User: The target is the beta-hydroxyacyl-(acyl-carrier-protein) dehydratase, FabA/FabZ, from Hallella multisaccharivorax.

Target sequence: MMNILKNLLYKIDSNEASHDNTIFHIALIKDSWIYRAHFPGNPVTPGVCIVQTALELLEQIINCELEITEVKDIRFLHILSPVACPKVDFVFTTIINTGGDISTMVNVMKNNTTFAQLSFTARNIPNKEAK

Starting minibinder: DKEYQYQYFGPEPVNFNGKNFDKREQKYLKIYMKKYQEFLKHAEEGEESLKEFLKELEEDLKEAEENPEEYSDIKIKVYKSIIKLIKRLLQ

Folding the sequences together gives this model.
Amino acid sequence: MMNILKNLLYKIDSNEASHDNTIFHIALIKDSWIYRAHFPGNPVTPGVCIVQTALELLEQIINCELEITEVKDIRFLHILSPVACPKVDFVFTTIINTGGDISTMVNVMKNNTTFAQLSFTARNIPNKEAK
Amino acid sequence: DKEYQYQYFGPEPVNFNGKNFDKREQKYLKIYMKKYQEFLKHAEEGEESLKEFLKELEEDLKEAEENPEEYSDIKIKVYKSIIKLIKRLLQ
């Protein structure tokens, strides 16, 4: 389940961590079949994919599988096109672990453009593959 | 304060209220994320797996419409969204 979109919708070019934040430099895969579904002739990164990508990157930081338990804020400020903006950064500015609940703030941005801002809490999934 | 809402969370418009997400918005996001993850898995497995998932979703949609419970309206909205996406891919 981890990394469902990795190498399908996006690739991680690099990442950097400091005590202040963690930044993922992402390349969007414009030829992904996801972009043909969203939308034929007009590729747009769906909001659900932005959130899922943020979750997958957080899973990489925490090194466990997570599920979102609460969304505090989601703002989609500009349309993220893989044609117009093939490279984008996911900037995790806050990561707080409180009793196994991991809260984070994520800016999805490139240069001076912010495409989305996410604030959510996620929790470790101990038995995620159970049906 | 005016906040830009991304018009398409999936294949159709969805408005979020920004901060202070209510219980129904939280439920919508959780269900959508889970179904979208299932959709991606089936799509990666191939057309036959995706067709099987479509059939399951259509049955679940019918059940939700015929036997309404709390949040059935949310499930219906999500299932219709994913069904539309699958049908677009299968064309």

Advisor: All structures here are computed, and each ranking reflects a predicted interface rather than a measured affinity.

User: The first candidate is Y6T+P11V, both in the binder's opening loop. Y6 grazes target F76, and P11 rests on target H38. How does it compare with the start?

Advisor: It ranks about the same, so the start remains the current lead. T6 brushes target I79, while V11 only skims target H38 and F39. Neither original ring seems essential.

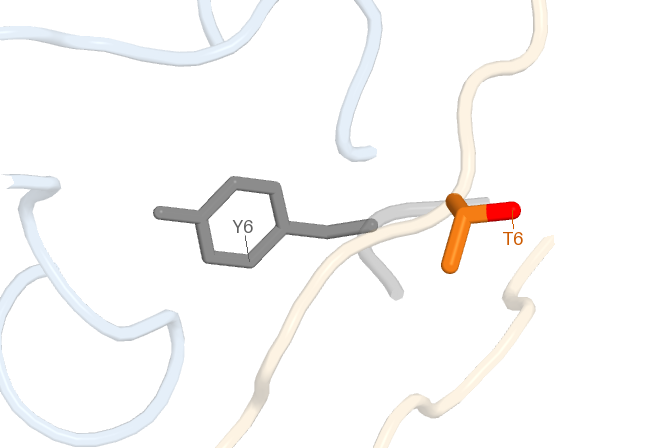
Y6T, with no target residue near enough to draw; close-ups show old side chains in gray, new ones in orange and target residues in blue. Here and below, any dashes link polar atoms that lie close in one sampled model; a bond that most other predictions lack is treated as absent in the text.

User: What about Q37R+E65Q? Q37, in the binder's first helix, lies against target I4 and Q52 and hydrogen-bonds to the latter. E65, in the second helix, has no lasting contact.

Advisor: This ranks better and becomes the current lead, carrying both edits forward. R37 keeps the same partners and hydrogen bond, and Q65 stays off the target. Arginine's reach or the pair's more positive charge may help, but the contacts don't explain the gain.

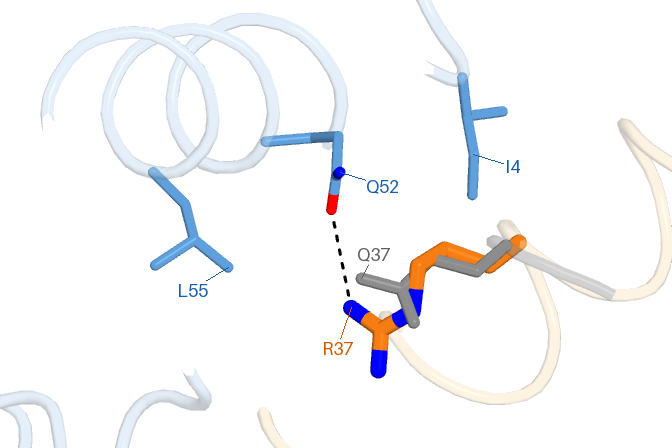
Q37R beside target I4, Q52 and L55.

User: Next is Q7Y+Y8L, in the opening loop. Q7 has no regular partner. Y8 touches target F39 and makes a backbone hydrogen bond with target G47.

Advisor: The pair ranks far worse. Y7 reaches target F76, but L8 loses its hold, and binder F9 loses a backbone bond to target V48. The loop probably sits differently, though either edit could be responsible.

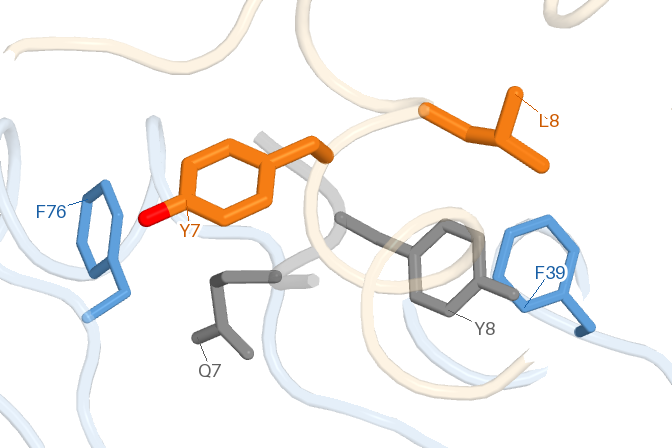
Q7Y+Y8L with target F39 and F76.

User: And E3L+Q5L, nearer the binder's N-terminus? E3 makes no stable contact, while Q5 hydrogen-bonds to the backbone of target L77.

Advisor: That candidate ranks worse. L3 finds no partner, and L5 settles on target F76. Leucine's side chain cannot hydrogen-bond, so the new hydrophobic contact may be a poor trade for glutamine's bond.

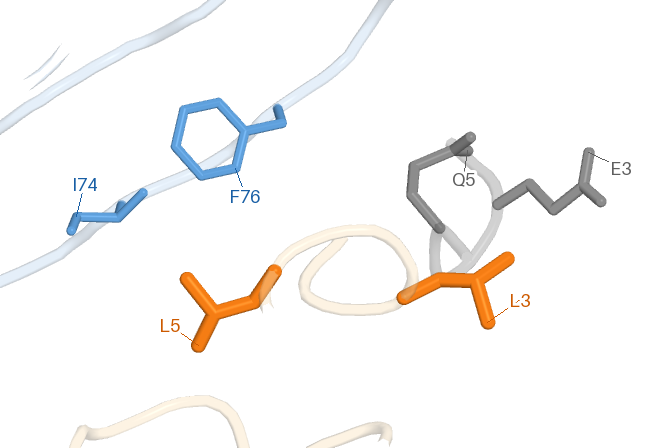
E3L+Q5L with target I74 and F76.

User: How does Y8F+K41Q fare? Y8 contacts target F39 and G47, and K41, in the first helix, just reaches target I4.

Advisor: It ranks worse than the current lead. F8 lies on target G47, V48 and F76, while binder F9 loses G47 and V48. Q41 only brushes target M1 and I4. The new ring may be displacing its neighbour instead of adding to the interface.

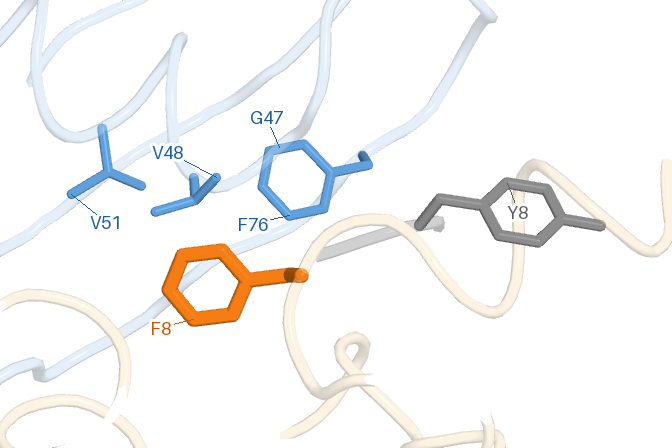
Y8F with target G47, V48, V51 and F76.

User: Consider M33T+L40W, both in the first helix. M33 covers target V48, V51 and Q52, and L40 nestles among target I4, L5, W33 and I34.

Advisor: The result ranks far worse. T33 hardly reaches target V48. W40 spreads onto target V48, C49 and Q52 but leaves I34, and binder Y36 loses its hydrogen bond to target H38. Tryptophan may crowd Y36, while threonine shortens the reach and suits a helix less well.

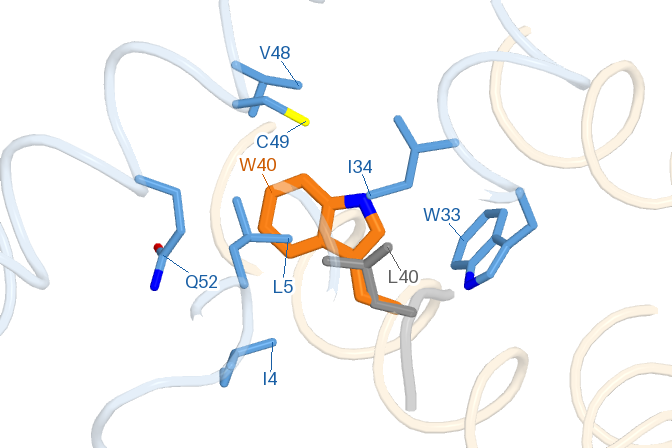
L40W among target I4, L5, W33, I34, V48, C49 and Q52.

User: What happens with F9Y+L40S? Loop residue F9 sits on target G47, V48 and F76, with a backbone bond to V48. L40 occupies the hydrophobic patch around target W33.

Advisor: This one ranks far worse. Y9 retains only a faint touch on target G47, and S40 keeps only target W33. Both edits put a hydroxyl where a nonpolar side chain met hydrophobic surface, and serine is probably too small as well.

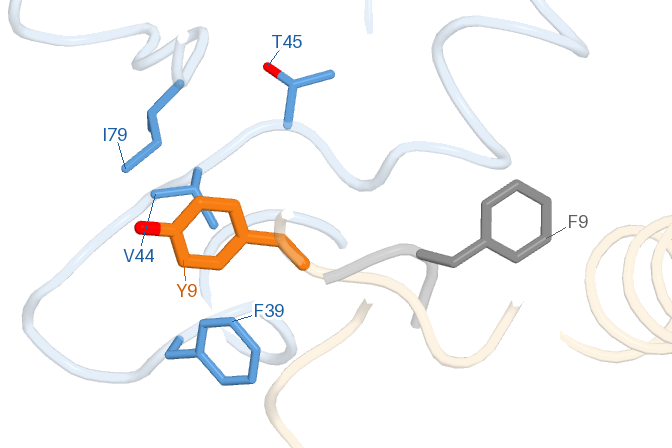
F9Y with target F39, V44, T45 and I79.

User: Take K2R+L89Q. K2, at the binder's tip, grazes target L77. L89, in the third helix, leans on target W33 and A37.

Advisor: Together they rank worse. R2 has no lasting contact, and Q89 keeps target W33 but loses A37. A polar amide likely covers this nonpolar spot less well than leucine does.

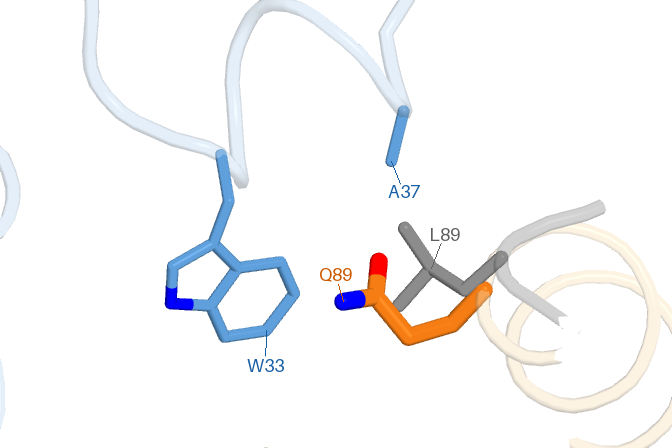
L89Q beside target W33 and A37.

User: What of K30L+Y32K, in the first helix? K30 skims target I68, and Y32 rests on target V48.

Advisor: The candidate ranks worse. L30 gains a hold on target I68 and T69, but K32 makes no consistent contact, and binder R88 stops packing against target A37 and P40. Removing the aromatic cover from V48 may cost more than the leucine adds.

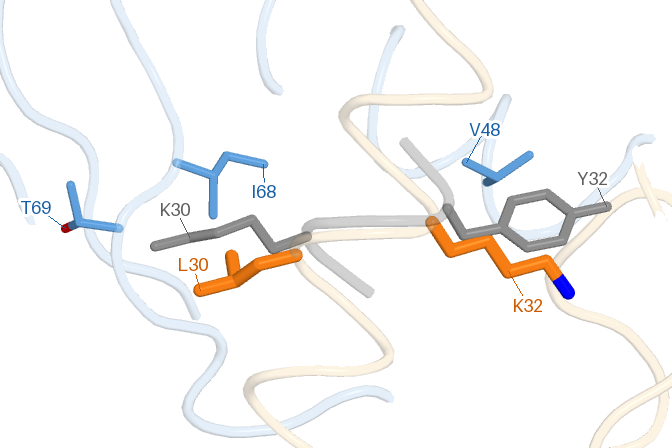
K30L+Y32K with target V48, I68 and T69.

User: Now D22H+R88N. Loop residue D22 has no regular partner. R88, in the third helix, lies against target A37 and P40 and hydrogen-bonds to the A37 backbone.

Advisor: It ranks better, and both edits join the current lead. N88 preserves those contacts and the bond, H22 stays off the target, and binder L89 gains target R36. A short, neutral hydrogen-bond donor may suit a spot so near that positive arginine, though D22H could also contribute.

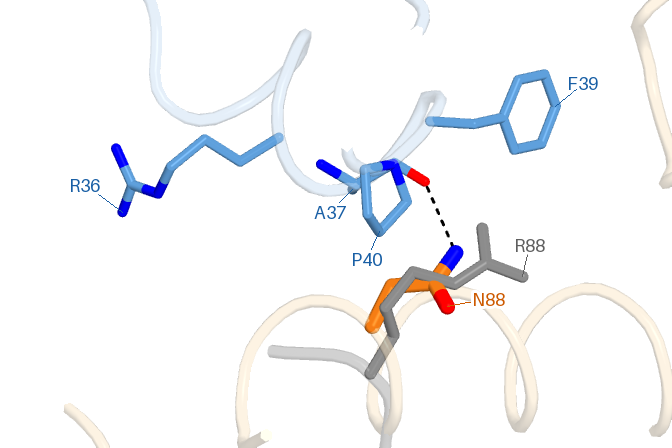
R88N with target R36, A37, F39 and P40.

User: How about F9Y+E25M? F9 still lies on target G47, V48 and F76, while E25, in the first helix, has no stable contact.

Advisor: That ranks far worse. Y9 comes away from the target, M25 merely brushes target V71, and binder F21 loses target V71 and I74. F9Y has now accompanied large drops with different companion edits, suggesting that this site accommodates the hydroxyl poorly.

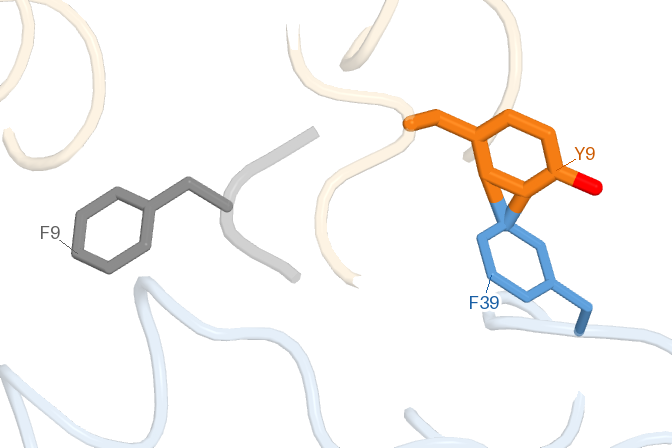
F9Y with target F39.

User: And Y8L+L85A? In the current lead, Y8 touches target V44 and has its backbone bond with target G47. L85, in the third helix, covers target A37 and H38.

Advisor: The ranking is essentially unchanged, and neither edit is kept. L8 moves onto target P46, and A85 only grazes the old partners. Binder F16 and F21 gain contacts along target K72, D73 and R75, perhaps compensating. Leucine can evidently be tolerated at 8, so the earlier drop may reflect Q7Y or the different lead.

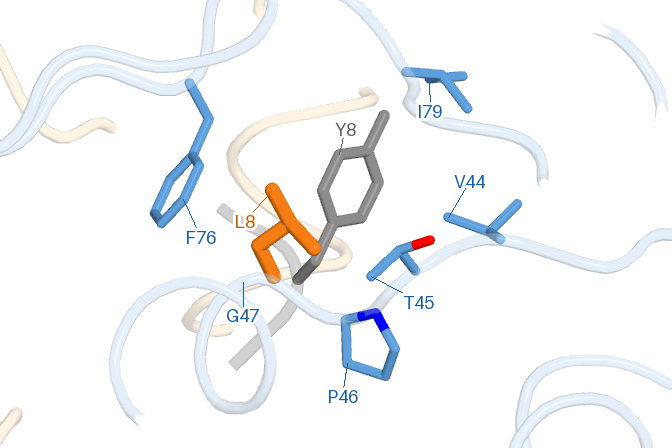
Y8L with target V44, T45, P46, G47, F76 and I79.

User: Suppose the edits are Y8L+M33R. Y8 contacts target V44 and G47, and M33 now lies against target V51, Q52 and I68.

Advisor: This ranks level with the current lead, which stays. L8 rests on target F76, and R33 replaces methionine's packing with a hydrogen bond to target Q52. Given the threonine candidate, length may matter more at 33 than being strictly hydrophobic.

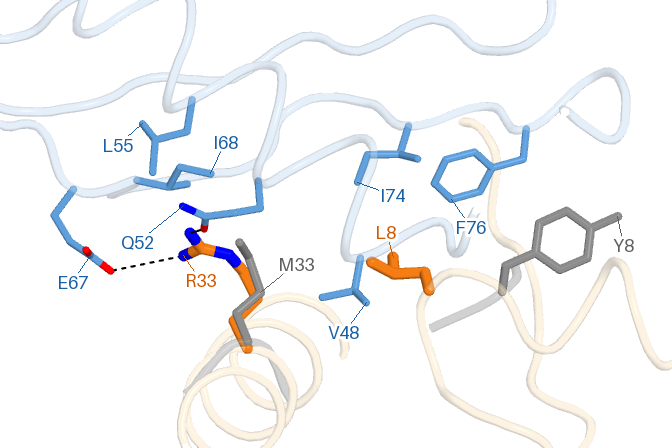
Y8L+M33R with target V48, Q52, L55, I68 and F76.

User: What does Y8I+L29M do? Y8 has those same partners, and L29, in the first helix, sits on target V71.

Advisor: It ranks far worse. I8 scarcely meets target G47 and V48, and the backbone bond is gone. M29 keeps target V71 and adds I74, which binder F21 loses. Leucine at 8 gave up that bond without a drop, so isoleucine's branching near the backbone, or M29 competing with F21, seems a likelier cause.

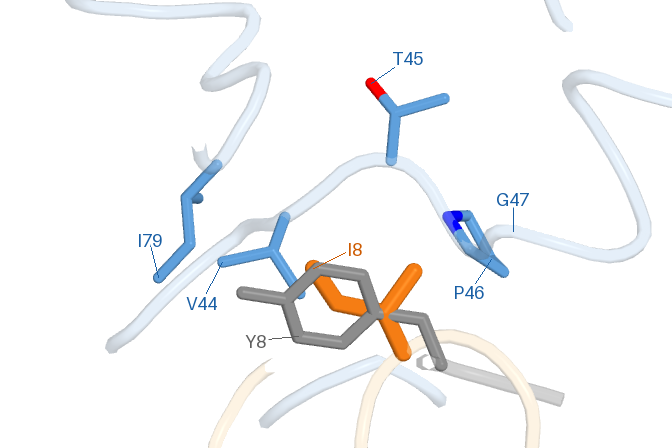
Y8I with target V44, T45, P46, G47 and I79.

User: Then there is F16R+L89Q. Loop residue F16 lightly touches target I74, and L89 contacts target W33, R36 and A37.

Advisor: The pair ranks far worse, and the binder shifts on the target. R16 has no steady partner, Q89 again holds only target W33, and binder Y36 loses its bond to target H38. This supports leucine at 89, although a positive charge near target R75 could add to the damage.

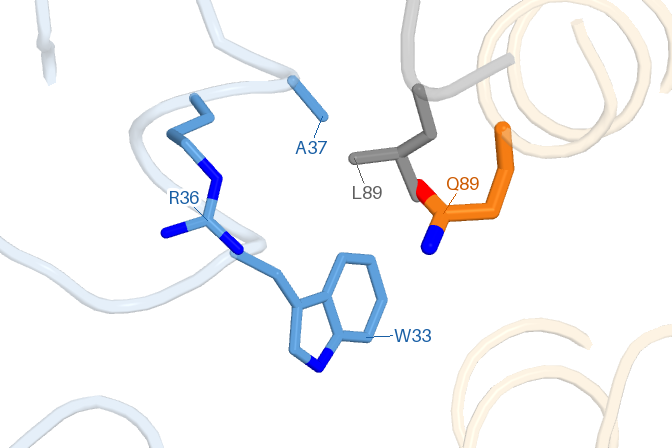
L89Q with target W33, R36 and A37.

User: Where does K19E+F39L land? Loop residue K19 grazes target K72 and D73. The binder's F39, in the first helix, packs against target W33.

Advisor: It ranks worse. E19 makes no lasting contact, and L39 only skims target W33. Leucine probably cannot match an aromatic ring against tryptophan, and the effect of the charge reversal cannot be separated from that.

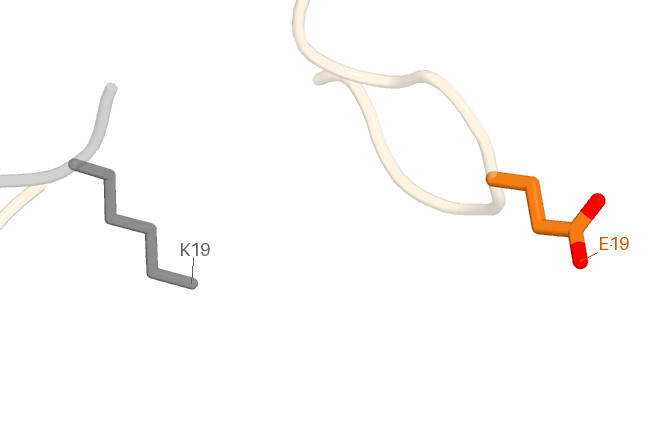
K19E, with no target residue near enough to draw.

User: What about G18N+N88D? G18, in the loop, brushes target D73 and R75. N88 sits on target A37 and P40, bonded to the A37 backbone.

Advisor: This candidate ranks far worse. N18 just touches target D73, D88 loses its contacts, and binder L85 leaves target A37. Arginine and asparagine can both donate a hydrogen bond to a backbone carbonyl, whereas aspartate cannot, which may explain the drop. Replacing glycine could also strain the loop.

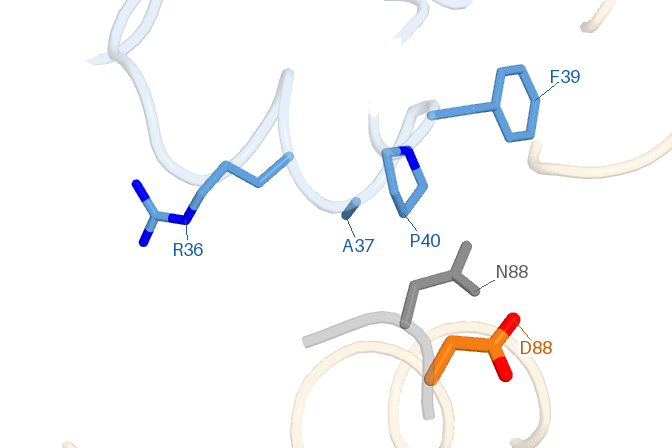
N88D with target R36, A37, F39 and P40.

User: And Q7I+E44L? Q7 now rests on target F76, while E44, in the first helix, grazes target L8 and W33.

Advisor: They rank far worse. I7 keeps target F76, and L44 packs against target L8 and W33, but binder L89 loses target R36 and A37. The added hydrophobic contact may come at the third helix's expense, though the contacts give no clear cause.

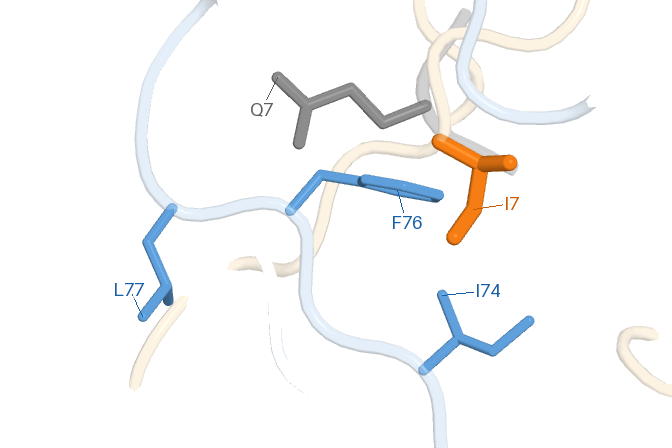
Q7I with target I74, F76 and L77.

User: Which design comes out best overall, and what does this target want from a binder?

Advisor: The best carries Q37R+E65Q+D22H+R88N. It ranks better than the start, and its interface is predicted with confidence.

Final sequence: DKEYQYQYFGPEPVNFNGKNFHKREQKYLKIYMKKYREFLKHAEEGEESLKEFLKELEEDLKEAQENPEEYSDIKIKVYKSIIKLIKNLLQ

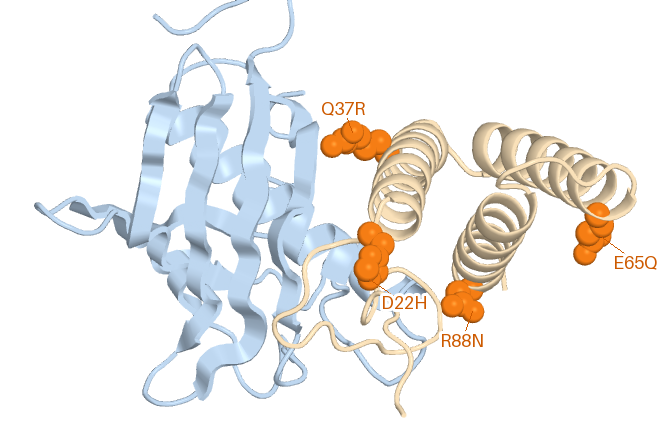
The final complex, with the target in pale blue, the binder in pale orange and side chains that differ from the start as orange spheres.

Because the edits came in pairs, preferences at single positions are inferences. In the binder's opening loop, the predictions favor phenylalanine at 9 against target G47, V48 and F76. They also favor keeping Q7 and Y8, though leucine at 8 is sometimes tolerated. Further along, binder F21, Q26 and L29 gather around target V71, with Q26 bonding to its backbone.

In the first helix, they favor aromatic Y32 over target V48, a long side chain at 33 and arginine at 37 bonded to target Q52. Binder Y36, never edited, hydrogen-bonds to target H38. Around target W33, they favor an aromatic ring at 39 and medium-sized, nonpolar leucines at 40 and 89. Position 88 appears to need a hydrogen-bond donor for the backbone of target A37, with asparagine in the best design.

The predictions argue against tyrosine at 9, a tiny or very bulky residue at 40, glutamine at 89 and aspartate at 88. They also discourage adding hydrophobic residues at the edges merely for extra contact, since those gains repeatedly come with losses elsewhere in the interface.